Scientist: The target is an Apea-like HEPN domain-containing protein from Alphaproteobacteria: MRREGIDQDLRNLAFDFFYWFSRFEFALKEKRFLKSETTGARAEPNWDKFVKAHRAAYVVTPAGTALIAENPRRQIVGDPDHDFEDLPFSPNTADLDRVVAFAKTVRNNLFHGGKHGHDQWDDPDRMRRLLQLTITVLAELAALGDFGGDYDRYY

The starting minibinder is: NAFDNFEEFDAFFNKAFKKFFKKGDGKIDKKDYEAFKDPFRDIVDDGDYDPEAFKFLAELFFEEFRKRFFKFDR

A model of the two together, with the target as the first chain:
């Protein structure tokens, strides 16, 4: 990864991505989409519960379609270096499931260093597209979930 | 280095911004402030991340957060 090659516009976009990703997860927790409902447990966002609740009502958008078409891959253990693979969808996997899984993969891949041309930071034009698409998708999903001010709070 | 792991990042972030909450210069309530660190906490809890990428992103996030949400004399 070449940090000195990342311009200020891409830095701003990456920050905006973390901003809205954190808002979405905060809103999941506020709306009680939690991995555990046990009193005293750490509040962890449950994206799968959100998907289950909204799968039937979701109609994929142009941004969602474009994110699916970009097909960001997940990191897997390789030998000697880590590798990347397509997400393991079945033909029957719904659009909301795909869109959510790809949005999470974009976040995860920011934290992955890659060799052999798989690092998202090594392709800044694609990184920009993925970040912009995902920010748009997050806002659309927040509207789907009626998150209101739990999500849409600008500082 | 303050960005080598989440604990160091969290401590450094709090040290840098505590005075702005005291002075009233901060624009963010405490609950939302803590939530902004959650993507970094969550990736560490998942255990599937590159430490150098974490350090880079933590530094980037800190600098942009400072620029956008807190006034600094420049």

Colleague: Every structure and binding effect we discuss is a computed prediction, not a measurement.

Scientist: Give me a call on the first trial, binder Leu60Met in helix 3: keep, cut, or indifferent?

Colleague: Indifferent; predicted binding is flat, so the starting design remains the incumbent. Leucine rests against target Arg11. Methionine also reaches target Ala14 and Phe18, without evident benefit.

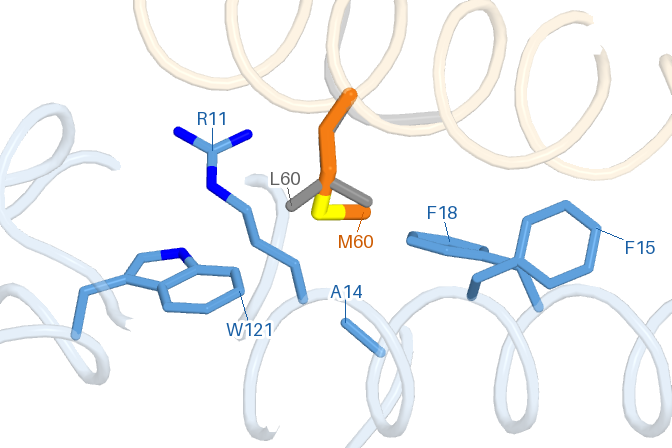
Leu60Met, with the old side chain gray, the new one orange, and target residues including Arg11, Ala14 and Phe18 blue. Dashes in these pictures mark polar contacts in a single prediction; some don't hold up in repeat predictions, and the text doesn't count them.

Scientist: Does the Phe36Trp variant, in binder helix 2, bind less well than the incumbent?

Colleague: Yes, it is predicted to. Phenylalanine lies against target Tyr19, whereas tryptophan meets target Phe15 instead. The larger ring may not fit the original spot.

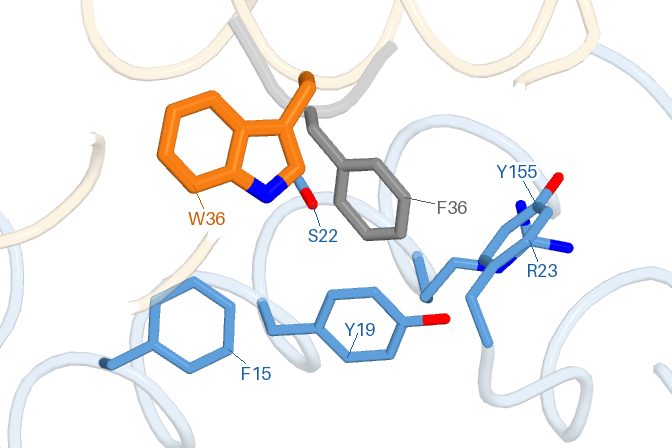
Phe36Trp with target Phe15 and Tyr19.

Scientist: Is Phe40Ala, in the same helix, a gain-of-affinity replacement?

Colleague: No, predicted affinity falls sharply. The ring nestles against target Phe18 and Phe111, while alanine only grazes Phe18, probably leaving a hydrophobic gap.

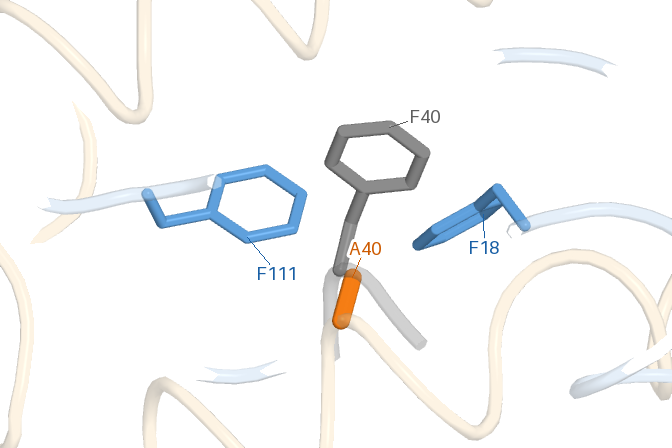
Phe40Ala with target Phe18 and Phe111.

Scientist: Your call on Asp32Trp, also in helix 2?

Colleague: Cut; modelled binding worsens. Aspartate forms salt bridges with target Arg23 and Arg153 and a hydrogen bond to target Tyr155. Tryptophan trades these for packing against target Tyr19, Arg23, Phe26 and Tyr155, which apparently cannot make up for the lost charge pairing.

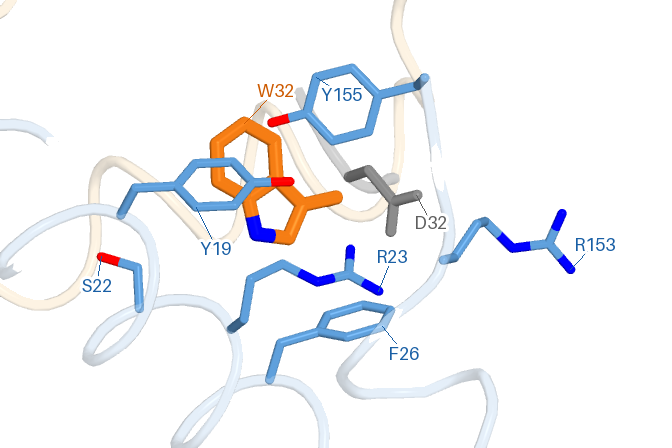
Asp32Trp with target Tyr19, Arg23, Phe26, Arg153 and Tyr155.

Scientist: Does Asp32Glu bind less well than the incumbent?

Colleague: No, it is predicted to bind better and becomes the incumbent. Glutamate keeps aspartate's salt bridges and hydrogen bond while reaching target Phe26. Target Arg153 gains a backbone hydrogen bond with binder Lys27 but loses its bridge to binder Asp29. Extra reach with the same charge seems to suit this site.

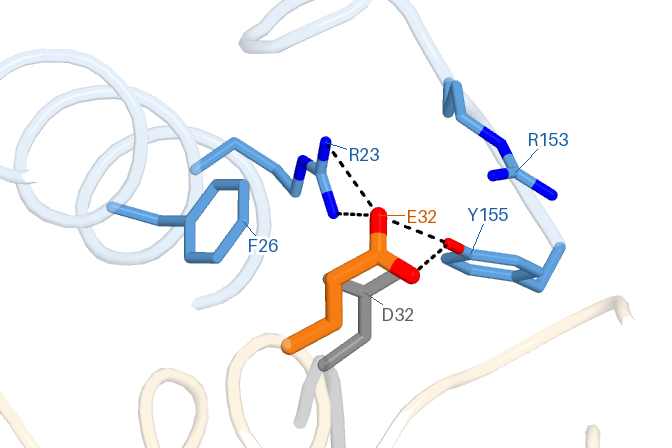
Asp32Glu with target Arg23, Phe26, Arg153 and Tyr155.

Scientist: Does Glu64Arg, in binder helix 3, gain affinity?

Colleague: No, it reduces computed affinity. Arginine retains the contacts with target Gln8 and Phe15 and adds a hydrogen bond to target Asn12, but glutamate's salt bridge with target Arg11 disappears. Reversing the charge near that arginine is the likely cost.

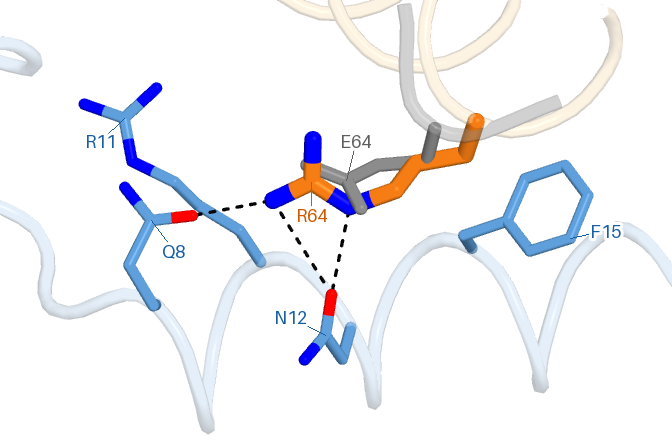
Glu64Arg with target Gln8, Arg11, Asn12 and Phe15.

Scientist: Ala53Arg, earlier in that helix: keep, cut, or indifferent?

Colleague: Keep; predicted binding improves, and it joins Asp32Glu in the incumbent. Alanine touches only target Phe111. Arginine preserves that, meets target Met1, hydrogen-bonds to the backbone of target His112 and forms a salt bridge with target Asp119. Its long stem and charged tip plausibly reach partners that alanine cannot, outweighing contacts lost elsewhere with target Tyr155.

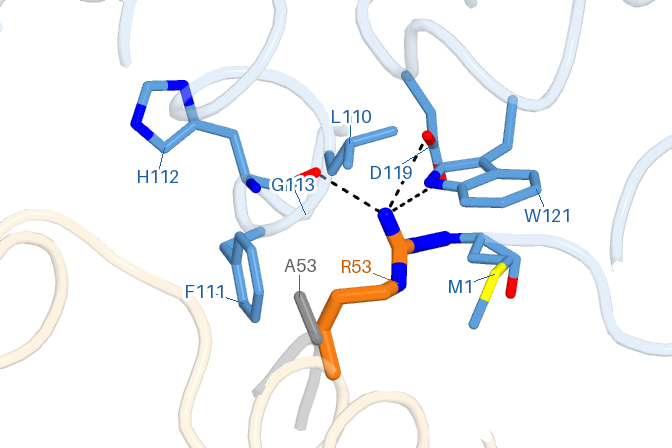
Ala53Arg with target Met1, Phe111, His112 and Asp119.

Scientist: Does the neighboring Phe54Tyr leave binding weaker than the incumbent's?

Colleague: Yes, in the prediction. Either ring sits against target Phe111, so the contacts don't explain the drop. The added hydroxyl may be unwelcome in nonpolar surroundings.

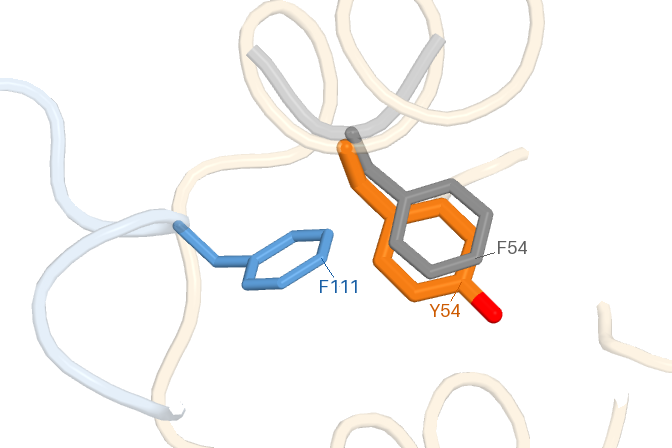
Phe54Tyr with target Phe111.

Scientist: Is Pro39Lys, in binder helix 2, a gain-of-affinity replacement?

Colleague: No, modelled affinity is much lower. Proline fits against target Phe18, Phe21 and Ser22. Lysine loses Phe21, and its long, charged chain probably suits this aromatic patch poorly.

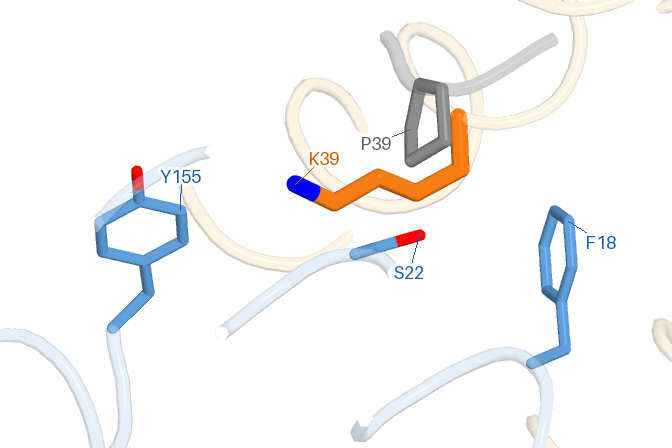
Pro39Lys with target Phe18 and Ser22, the old binder overlaid on the new pose.

Scientist: And your call on Pro39Gly?

Colleague: Cut; predicted binding worsens, though less than with lysine. Glycine merely brushes target Phe18 and Ser22. Together, these trials suggest that proline's compact, nonpolar ring provides a fit that neither alternative matches.

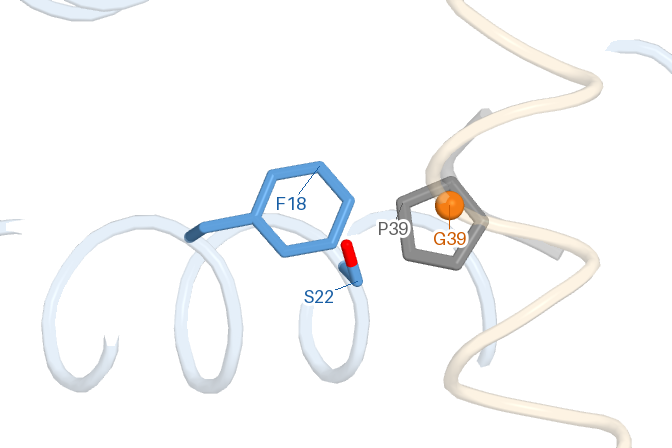
Pro39Gly with target Phe18 and Ser22, the old binder overlaid on the new pose.

Scientist: Does Ile43Lys, further along helix 2, bind less well than the incumbent?

Colleague: Yes, far less well, by prediction. Isoleucine leans on target Asn108 and Phe111. Lysine does too, even hydrogen-bonding to Asn108, but it brings positive charge close to target Arg107, which probably repels it.

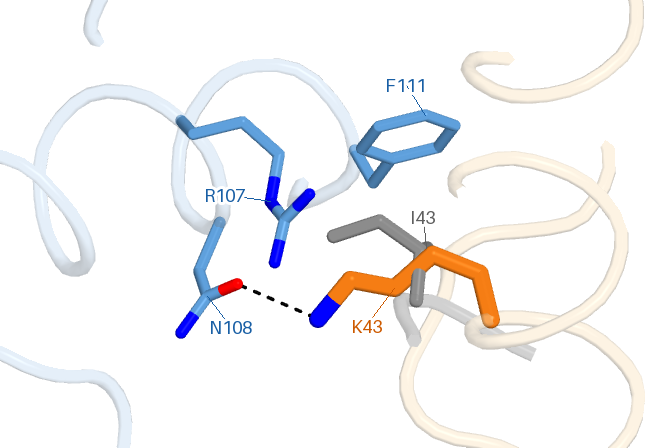
Ile43Lys with target Arg107, Asn108 and Phe111.

Scientist: Does Ile43Val raise affinity?

Colleague: No, computed affinity is about unchanged, so isoleucine stays. Valine keeps target Phe111 and touches target Arg107 in place of Asn108. A smaller branched, nonpolar side chain appears sufficient.

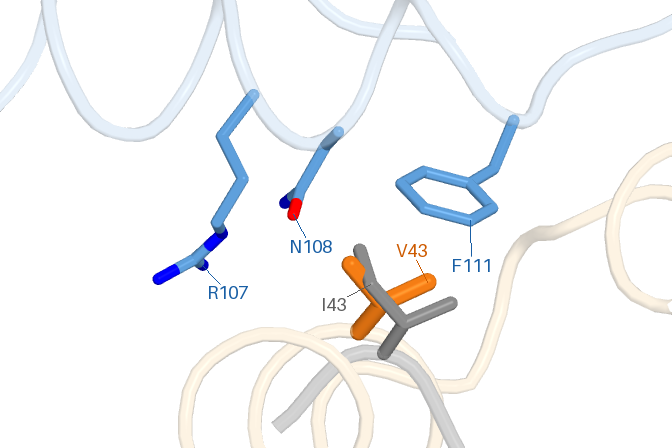
Ile43Val with target Arg107, Asn108 and Phe111.

Scientist: Give me a call on Ala35Gln, in the same helix.

Colleague: Cut; expected binding worsens. Alanine contacts target Phe26. Glutamine retains that and adds hydrogen bonds to target Ser22 and the backbone of target Arg23. Those gains don't explain the result, though stripping water from an amide can cost more than new bonds repay.

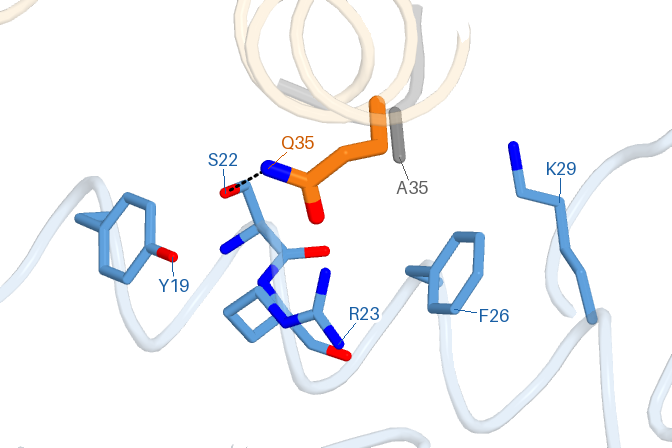
Ala35Gln with target Ser22, Arg23 and Phe26.

Scientist: Is the Ile43Phe variant a weaker binder than the incumbent?

Colleague: Yes, it is predicted to be far weaker. Phenylalanine keeps isoleucine's contacts with target Asn108 and Phe111 and adds target Arg107, while binder Pro39 loses target Phe21. Since valine is tolerated, the ring may be too bulky for the helix to seat well.

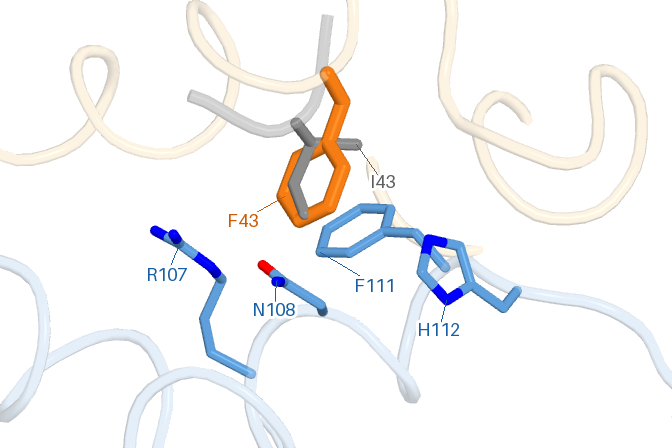
Ile43Phe with target Arg107, Asn108 and Phe111.

Scientist: Is Phe61Met, in binder helix 3, a gain for affinity?

Colleague: No, predicted affinity drops. Phenylalanine covers target Ala14, Phe15 and Phe18, and methionine loses Ala14. A flexible chain probably matches this aromatic surface less well than a broad ring.

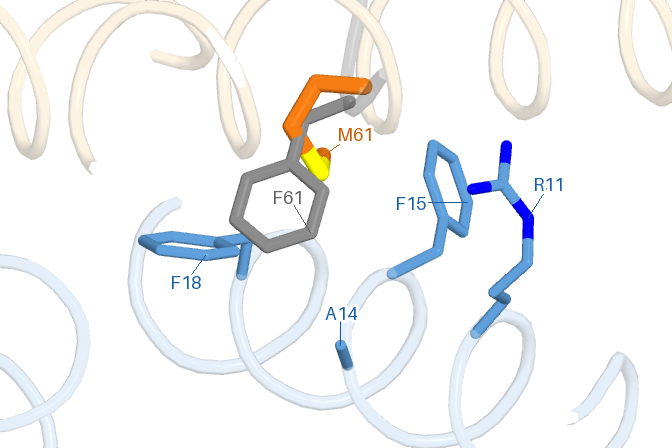
Phe61Met with target Ala14, Phe15 and Phe18.

Scientist: Ile28Glu, in the binder loop before helix 2: keep, cut, or indifferent?

Colleague: Cut; modelled binding worsens. Isoleucine rests against target Arg153. Despite its complementary charge, glutamate finds no lasting target partner, so it seems to give up packing for nothing.

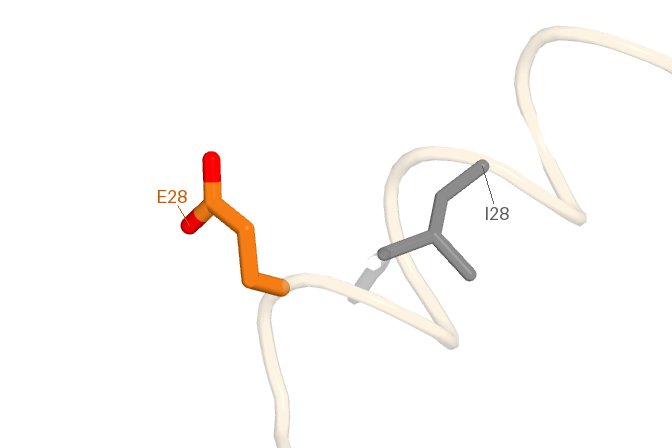
Ile28Glu, the old binder overlaid on the new pose, with no target residue near enough to draw.

Scientist: Does Asp48Glu, in the loop between binder helices 2 and 3, bind less well than the incumbent?

Colleague: Yes, according to the prediction. The backbone hydrogen bond with target His112 survives, but aspartate's hydrogen bond to target Gln75 is lost. The longer chain may carry the carboxylate out of position.

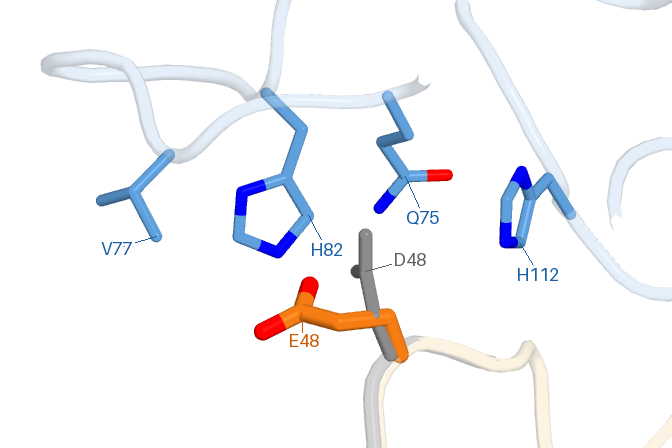
Asp48Glu with target Gln75 and His112.

Scientist: Which design is best overall?

Colleague: Asp32Glu/Ala53Arg, which is predicted to bind better than the start and has a confidently modelled interface: NAFDNFEEFDAFFNKAFKKFFKKGDGKIDKKEYEAFKDPFRDIVDDGDYDPERFKFLAELFFEEFRKRFFKFDR

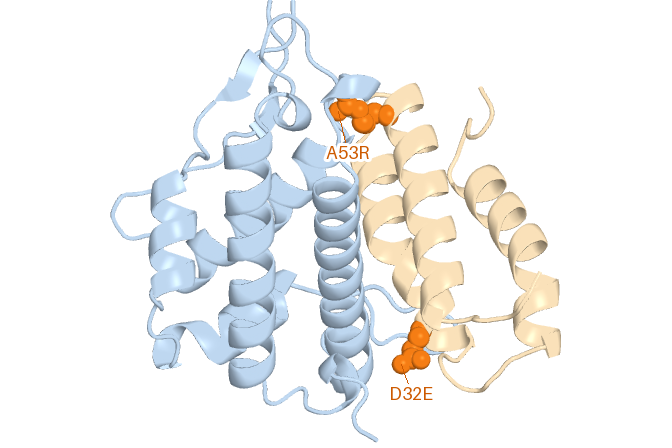
The final complex, with the target pale blue, the binder pale orange and the Asp32Glu/Ala53Arg side chains as orange spheres.

Scientist: So what does this target want from a binder?

Colleague: The predictions favor a closely fitted nonpolar face on binder helices 2 and 3, covering target Phe15, Phe18, Tyr19 and Phe111. On the binder, that means phenylalanine at 36, 40, 54 and 61, proline at 39, a small alanine at 35, and isoleucine or valine at 43, with isoleucine at loop position 28.

Around that face, they favor charged side chains of suitable reach: binder Glu32 for target Arg23 and Arg153, binder Arg53 for target Asp119, binder Asp48 for target Gln75, and glutamate over arginine at binder position 64.

The largest predicted losses come from removing the binder's ring at 40, placing lysine at 39 or 43, or putting phenylalanine at 43. The predictions also discourage tryptophan at 32 or 36, tyrosine at 54 and glutamine at 35, even where these bring new contacts.